Substitutions in a nanobody against a Bacteroidota SPOR domain protein

The target was a SPOR domain-containing protein from Bacteroidota, possibly just one domain of it. The site combined helical residues (N71, K74, I75, E78, A81, L82 and K118 to E120), strand residues (Q63 to Y66 and I125, in the numbering of the sequence below) and a loop (Y121 to G123).

Target sequence: MRNLNRKKVYLTIILTVFISLIGFTQQKEGIVKIETSAEIDEIIAKKKQFNKSLKKVNGYKIQLFYGNEKNSHKIKEESEALFPDISTKIIFSSPQWKVQVGNYRTRLEADRDLVEIKKEYPGAIVIASEIDIDN

Starting nanobody (VHH, 119 residues): QVKLQESGGGLVQPGGSLRLSCASSVPVSSFNFVGWYRQAPGKQRELVAGIFRSGRTGYADSVKGRFTISRDDAKNTVFLQMNSLTTEDTAVYYCNAKNTSLSSYAEYWGQGTQVTVSS

Computed backbone of the complex, before any changes:
């Protein structure tokens, strides 16, 4: 679990890294035509296997917004610029689109980030949620 | 109704300065974001500078070091100080404000103010 307070100083660099990771996940299938190198094929396969190994557990997230899809995407872009160290996800839970940030194992960790997040999003709340962790 | 009114545009020589103002009919501190966008003829509207609720600011690369955004909560006004202007800065400048709550999103635009940089 990353600590938001330590990473605020590196906002621009960390945002670039998060955008690249999101892009790789969205683009992993069909991006690369590999004509000759088994080494390149192996690298692609290992990345795909790593993505499948992400583990989900019970924890907490911070909800920024619920409403329509268009506005959810706008808020996701805002949140990613403001808090590049924190993952932002849009969740469809019919009929609402929700914007949620973070993967916190404990309420205390979520409450620490909520302090900074409420400076920009005063209505943000901690919710109980299944979260992703790296092993 | 929320109203944003820009002022301070005009004609200026290259290397000159202008200060844009965006006056709000509601407290500017109530917005999550206030920004300046610009649109040159035939181009898409682009974000130039923004100030977030916390006071954190951001700038487009093309204006960093030359432009400064600031907020005066007592005057309900956001300013854009524009220095070292070039002809590439010629555009209509729009004030934009955004308000996000847990269950709502609202966006407001001013009418724009023309900035022309010409010798």
């Amino acid at each position: 679990m990353r600590n938001l307070n330590r990473k605020k100083v590196y906002l621009t660099i960390i945002l670039t890294v998060f955008i690249s990771l999101i892009g790789f996940t969205q683009q992993k299938e069909g991006i690369v035509k590999i004509e000759t190198s088994a080494e390149i094929d192996e690298i692609i396969a290992k990345k795909k296997q790593f993505n499948k190994s992400l583990k989900k557990v019970n924890g907490y997230k911070i909800q920024l917004f619920y409403g329509n899809e268009k506005n959810s995407h706008k808020i996701k872009e805002e949140s990613e610029a403001l808090f590049p160290d924190i993952s932002t996800k849009i969740i469809f839970s019919s009929p609402q689109w929700k914007v949620q940030v973070g993967n916190y194992r404990t309420r205390l960790e979520a409450d620490r980030d909520l302090v900074e997040i409420k400076k920009e999003y005063p209505g943000a709340i901690v919710i109980a949620s299944e979260i992703d962790i790296d092993n | 109704q929320v109203k944003l009114q820009e002022s301070g545009g005009g004609l200026v020589q290259p290397g000159g300065s202008l200060r844009l103002s965006c006056a709000s009919s509601v407290p500017v501190s109530s917005f999550n974001f206030v920004g300046w966008y610009r649109q040159a003829p035939g181009k898409q509207r682009e974000l130039v500078a923004g100030i977030f609720r916390s006071g954190r600011t951001g700038y487009a690369d093309s204006v960093k070091g030359r432009f400064t955004i600031s907020r005066d909560d007592a005057k309900n006004t956001v300013f854009l100080q524009m220095n070292s202007l070039t002809t590439e800065d010629t555009a209509v400048y729009y004030c934009n404000a955004k308000n996000t709550s847990l269950s709502s999103y609202a966006e407001y635009w001013g009418q724009g103010t023309q900035v022309t940089v010409s010798s």

Every structure and every verdict on binding here came from computation, with nothing measured. Nanobody numbering is sequential, not Kabat or IMGT.

In the starting model, the binder's CDR1 and CDR2 met the target around L82, E120 and P122. CDR3 lay across the strand residues and the helix carrying I75, with the binder's E107 forming a salt bridge to the target's K74. Each variant was built on the current lead, initially the starting design, and compared with it. All substitutions are in the binder, and the contact partners named are the target's.

Variant 1. K98Y replaced a CDR3 lysine that had no lasting contact with the target. It underperformed the starting design in silico by a wide margin, and the complex could not be modelled reliably. The contacts did not explain this, though lysine may have supported the loop's shape or complemented the target's nearby E78.

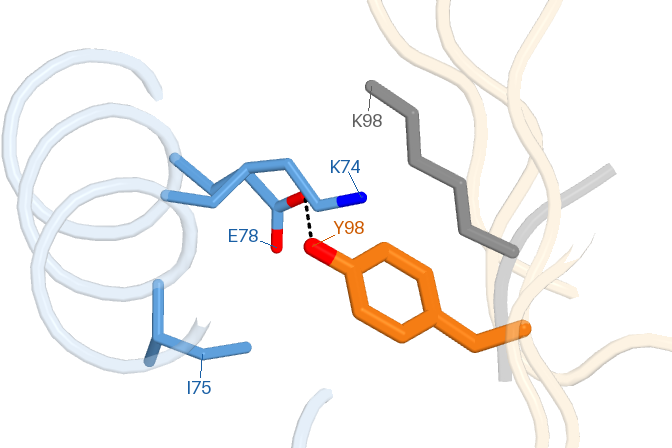
K98Y near the target's K74, I75 and E78, with the old side chain gray, the new one orange and target residues blue. Dashes in these pictures mark polar contacts in a single prediction; the text goes by what most predictions agree on, which may be fewer bonds.

Variant 2. F52I changed a CDR2 phenylalanine that rested against L82. The variant badly underperformed in silico, with no dependable placement on the target. Isoleucine is also hydrophobic, but it branches close to the backbone and may have fitted poorly where a flat ring had been.

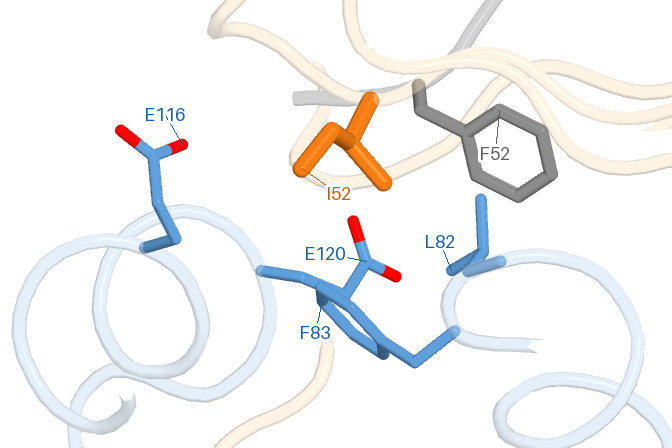
F52I with the target's L82, F83, E116 and E120.

Variant 3. F52L put leucine in place of the same ring beside L82. In silico it fell far short of the current lead, and its binding position was uncertain. Leucine branches farther out than isoleucine, so the two results together suggested that an aliphatic side chain could not substitute for the ring.

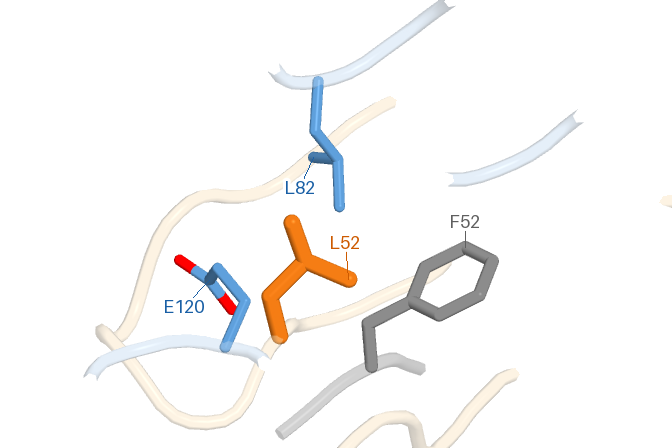
F52L beside the target's L82 and E120.

Variant 4. F52E exchanged the phenylalanine touching L82 for an acid. Severe underperformance followed in silico, with no trustworthy model of the complex. Besides removing the ring, it would have put negative charge near a leucine and the acidic E120, probably an unfavorable setting.

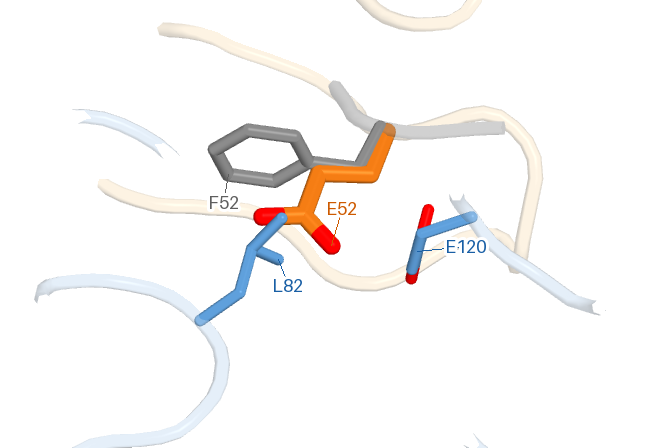
F52E laid onto the earlier design's pose, with the target's L82 and E120.

Variant 5. S101N enlarged a CDR3 serine that only grazed L64 and F65. This underperformed in silico. The binder repositioned, with N101 hydrogen bonding to the backbone of G123 and L102 also reaching G123. In CDR2, however, R53 lost its packing against E120, residue 54 its backbone hydrogen bond to E120, and R56 its packing against L82. The new bond apparently cost more elsewhere than it returned.

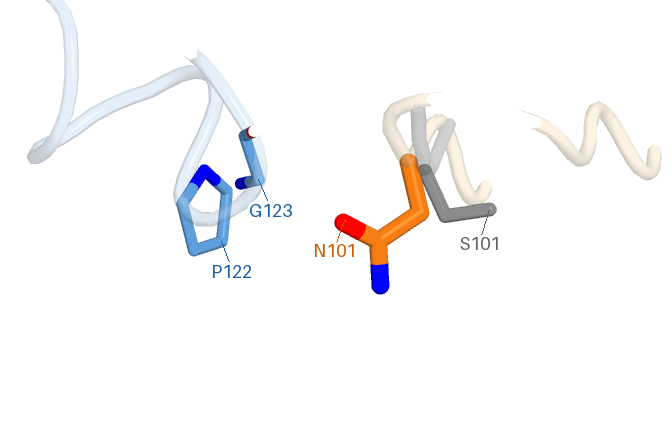
S101N with the target's P122 and G123.

Variant 6. L102E altered a CDR3 leucine that nestled among Q63, Y66 and I125 and shared a backbone-to-backbone hydrogen bond with Y66. The variant heavily underperformed in silico, and no credible docking emerged. Burying a carboxylate against this largely nonpolar surface would be costly and might also have unseated the backbone pairing.

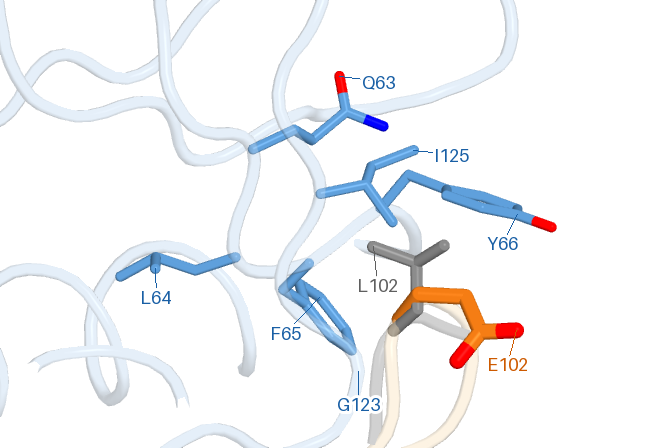
L102E amid the target's Q63 to Y66, G123 and I125.

Variant 7. S54A removed the hydroxyl from a CDR2 serine that hydrogen bonded to E120 through both side chain and backbone. It outperformed the starting design in silico and became the current lead. The binder settled differently, with A54 keeping the backbone bond and leaning against K119. The hydroxyl was evidently dispensable, and a methyl group may have sat more comfortably by the hydrocarbon stem of that lysine.

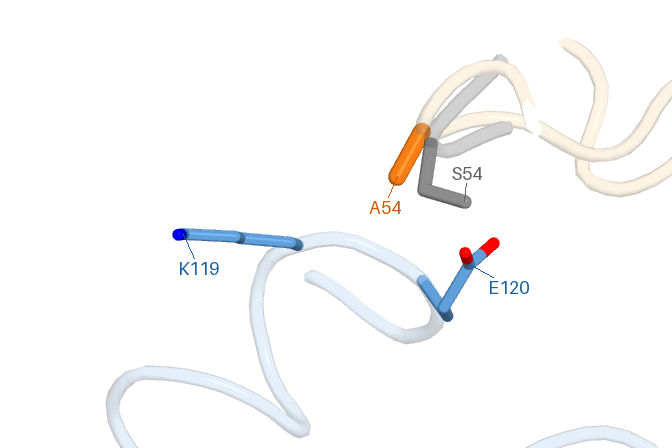
S54A by the target's K119 and E120, with the old binder laid onto the new pose.

Variant 8. T100I changed a CDR3 threonine lying against I75 and Y121. In silico it outperformed the current lead, so it was carried forward alongside S54A. The binder moved, but I100 kept the same partners. Isoleucine retains threonine's branching while replacing the hydroxyl with more hydrocarbon, which probably suited these hydrophobic neighbors.

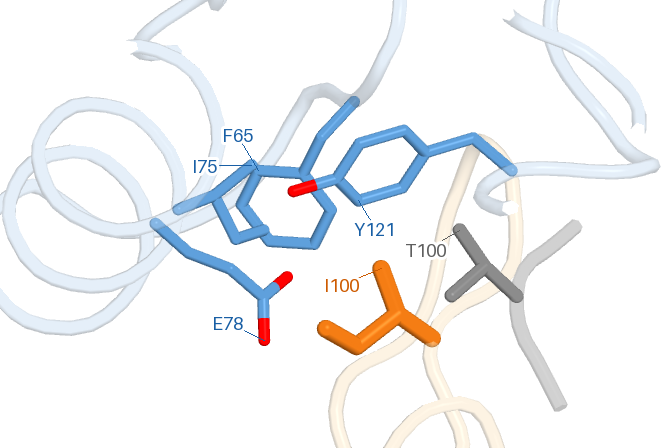
T100I among the target's F65, I75, E78 and Y121.

Variant 9. G58A added a methyl group at a CDR2 position with no persistent target contact. It performed about level with the current lead in silico and was not kept. A58 did not engage the target either, consistent with a position outside the interface that tolerated a small addition.

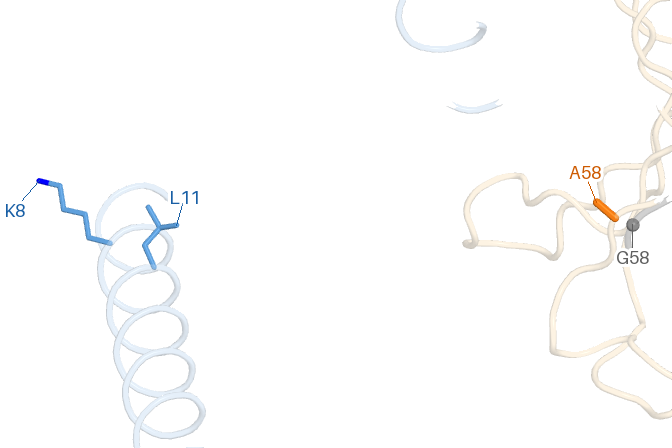
G58A with the target's K8 and L11.

Variant 10. F52Y, G58L and Y105A came together. In the current lead, F52 touched E78 and L82, G58 had no regular partner, and Y105 in CDR3 spread across F65, N71, K74 and I75. The combination greatly underperformed in silico and could not be placed with confidence. Removing the broadly engaged tyrosine was a plausible cause, but the added hydroxyl at 52 or the bulk at 58 could also have contributed.

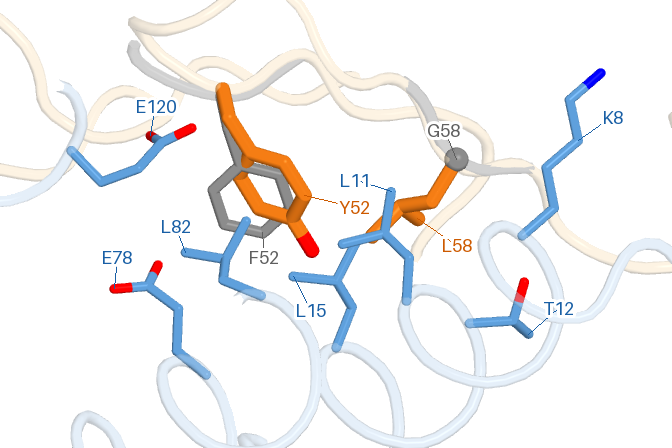
F52Y and G58L laid onto the earlier design's pose, with target residues including L11, L15, E78, L82 and E120.

Variant 11. F33K, F52H and S101T were combined. F33 in CDR1 had only brushed E78, F52 lay against E78 and L82, and S101 skimmed L64 and F65. The trio outperformed the current lead in silico, and all three substitutions were carried forward. In the adjusted pose, K33 formed a salt bridge with E78, while H52 hydrogen bonded to E78 and still touched L82. T101 remained only lightly engaged. Giving the acidic E78 polar partners while retaining a flat ring at 52 was a likely explanation, although no substitution could be credited alone.

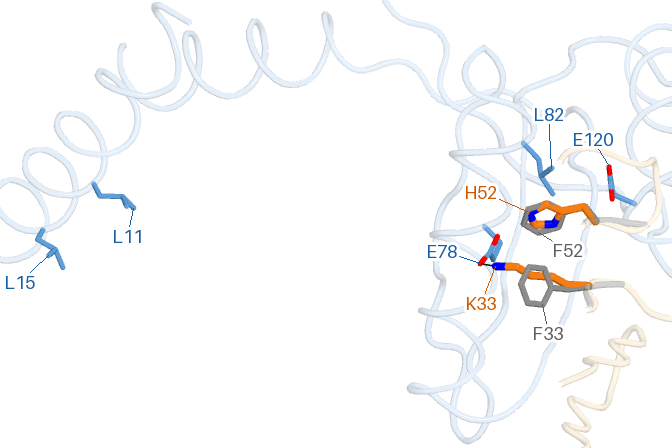
F52H and F33K with target residues including E78, L82 and E120.

Variant 12. R53L replaced a CDR2 arginine that hydrogen bonded to the backbones of K118 and K119, bonded to E120 through its own backbone, and lay against E120 and P122. It sharply underperformed the current lead in silico. L53 held no contact, N32 lost its hydrogen bond to the E120 backbone, and H52 left both E78 and L82. New salt bridges (R56 to E120, K98 to E78) and an L102 contact with G123 did not compensate. Arginine had probably anchored this region by donating hydrogen bonds to carbonyls at the end of the target's helix, which leucine's side chain cannot do.

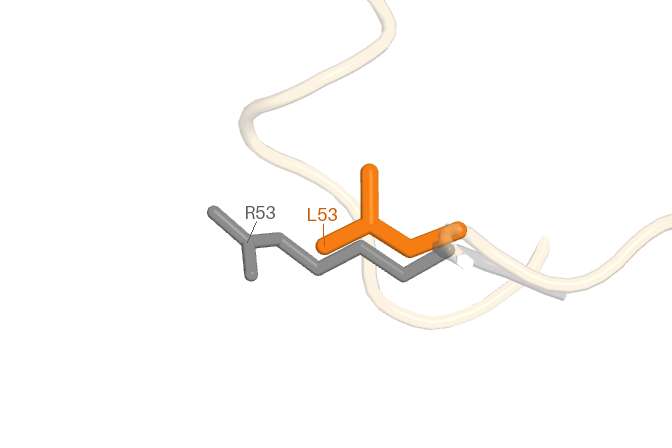
R53L with the old binder laid onto the new pose and no target residue close enough to draw.

Variant 13. K33H, A54H and R56F were made together. K33 had the salt bridge to E78, A54 touched E120 and bonded to it through the backbone, and R56 in CDR2 bonded to the A81 backbone while resting on L82. In silico the set underperformed by a large margin. H33 had no partner, and H52 switched from E78 to E120. H54 touched K119 and hydrogen bonded to E120, while F56 kept only the L82 contact. Losing the bonds to E78 and A81 probably hurt, but the individual effects could not be separated.

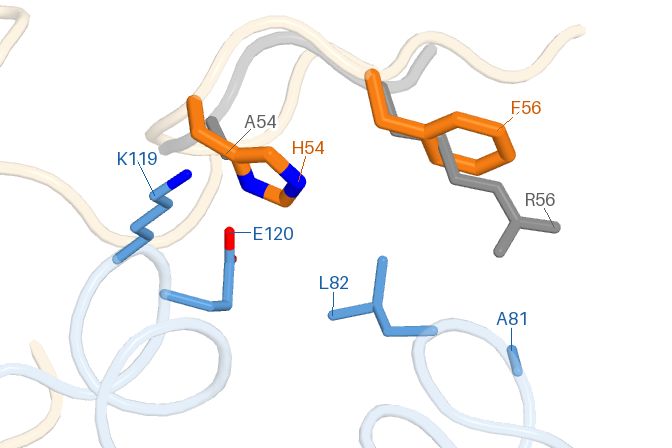
A54H and R56F with the target's A81, L82, K119 and E120.

Variant 14. V34M changed a CDR1 valine that did not engage the target. The variant roughly matched the current lead in silico and was not adopted. M34 also stayed out of the interface. The hydrogen bond from H52 to E78 disappeared without an evident penalty, suggesting that this particular bond was not essential.

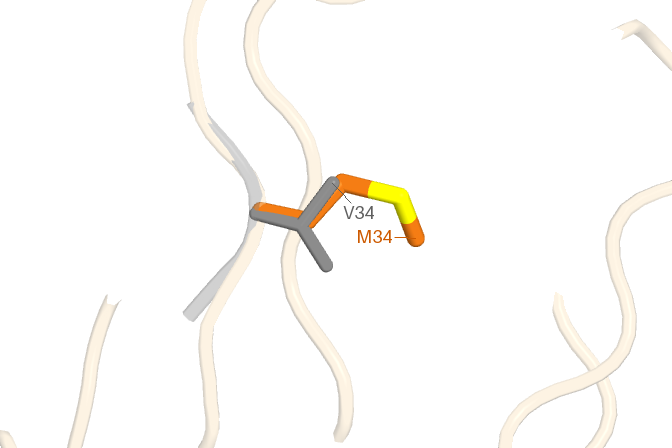
V34M, with no target residue close enough to draw.

Variant 15. R53M substituted a long, flexible, uncharged side chain for the arginine that gripped K118 to E120 and P122. The result was marked underperformance in silico. M53 found no stable partner, and N32 and H52 lost the same contacts as with R53L. The R56 and K98 salt bridges reappeared, and N32 now touched P122. Length alone seemed insufficient without arginine's charged, hydrogen-bonding tip.

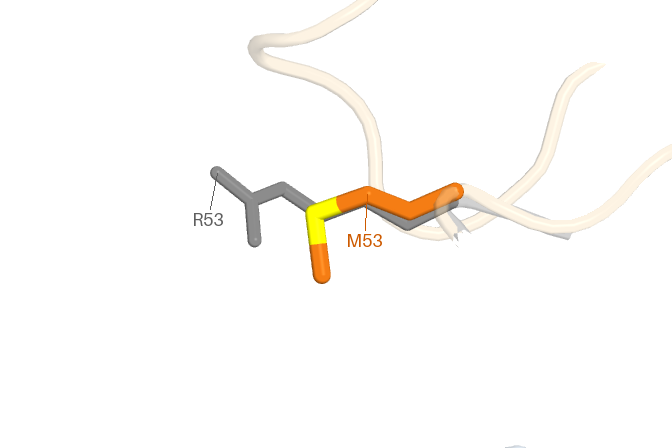
R53M with the old binder laid onto the new pose and no target residue near enough to show.

Variant 16. R56Y replaced the arginine that bonded to the A81 backbone and lay along L82. On its own, this substitution strongly underperformed in silico. Y56 touched K119 instead, and H52 gained packing against E120 while A54 lost it. Like phenylalanine earlier, tyrosine did not reproduce the bond to A81, so arginine's reach and hydrogen-bond donors probably mattered here.

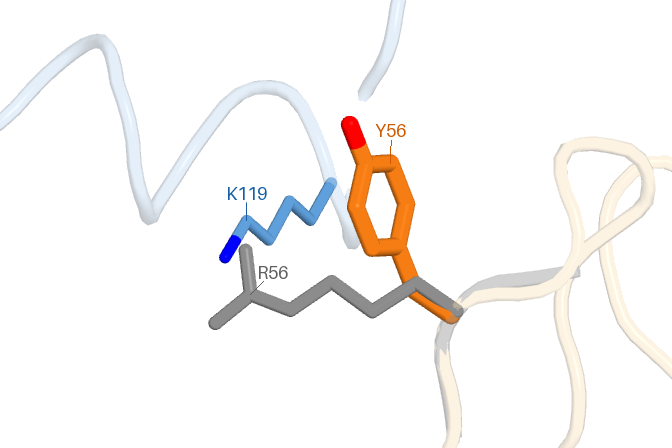
R56Y near the target's K119, with the old binder laid onto the new pose.

Variant 17. R53M, L102W and Y105M changed the arginine at K118 to E120 and P122, the leucine among Q63, Y66 and I125, and the tyrosine over F65, N71, K74 and I75. Together they drastically underperformed in silico, leaving the binding mode unresolved. R53M had already been very damaging alone, so little could be concluded about the two CDR3 substitutions.

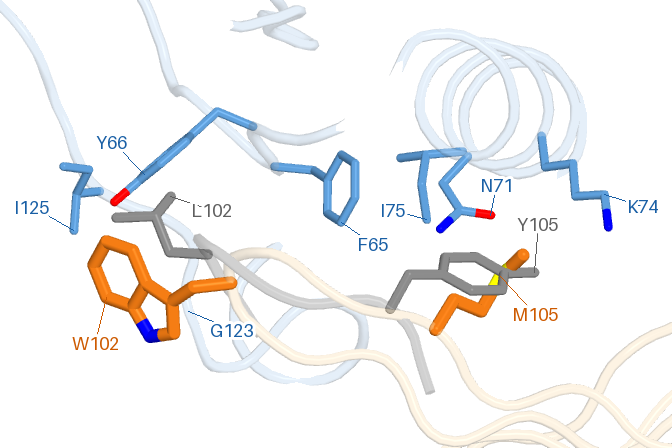
L102W and Y105M with target residues including F65, Y66, I75 and I125.

Variant 18. R53D shortened the side chain and reversed the charge of the arginine bound to K118 through E120 and P122. In silico this variant underperformed the current lead enormously. D53 made no lasting contact, and N32 and H52 again lost their partners. The R56 and K98 salt bridges returned, joined by a hydrogen bond from Y105 to E78. Aspartate could not donate to the backbone carbonyls and was probably repelled by E120 as well.

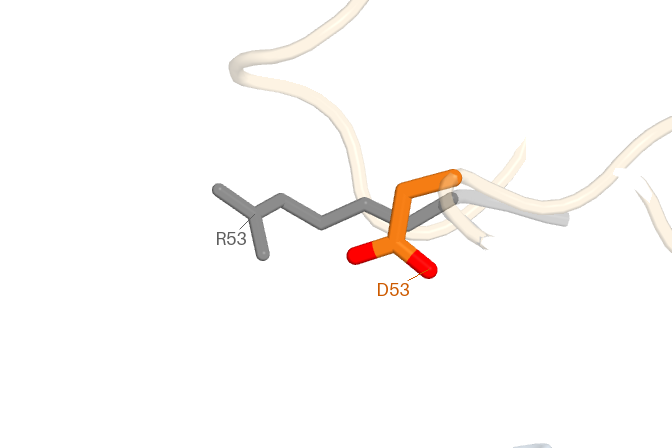
R53D with the old binder laid onto the new pose and no target residue within drawing range.

The best design overall was variant 11, carrying F33K, F52H, S54A, T100I and S101T. It far outperformed the starting nanobody in silico, and its interface was predicted with confidence.

Final sequence: QVKLQESGGGLVQPGGSLRLSCASSVPVSSFNKVGWYRQAPGKQRELVAGIHRAGRTGYADSVKGRFTISRDDAKNTVFLQMNSLTTEDTAVYYCNAKNITLSSYAEYWGQGTQVTVSS

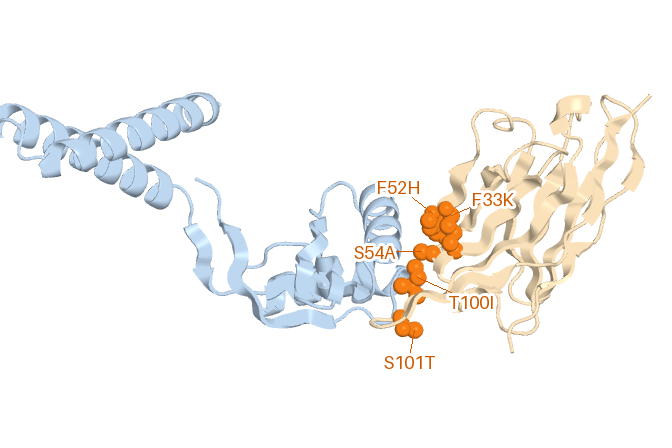
The whole final complex, with the target pale blue, the binder pale orange and side chains that differ from the start as orange spheres.

Against this target, the predictions favored arginine at binder position 53 to grip the backbone of the target's K118 and K119, and at 56 to reach A81 and L82. Alanine was preferred to serine at 54, and the binder's N32 added a bond to the E120 backbone. The target's E78 appeared to welcome lysine at 33 and histidine at 52, although these were only tested as part of a group.

In CDR3, the models favored hydrophobic coverage: isoleucine at 100 against the target's I75 and Y121, and leucine at 102 against Q63, Y66 and I125, with its backbone paired to Y66. The binder's S103 also touched Y66, and Y105 covered F65, N71, K74 and I75, though neither was changed alone. Positions 34 and 58 tolerated modest changes without gain.

The predictions argued against replacing R53, putting an aromatic ring at 56, using aliphatic or acidic side chains at 52, or introducing glutamate at 102, asparagine at 101 or tyrosine at 98. New salt bridges elsewhere did not rescue predicted binding once the arginine's hold on the target backbone was gone.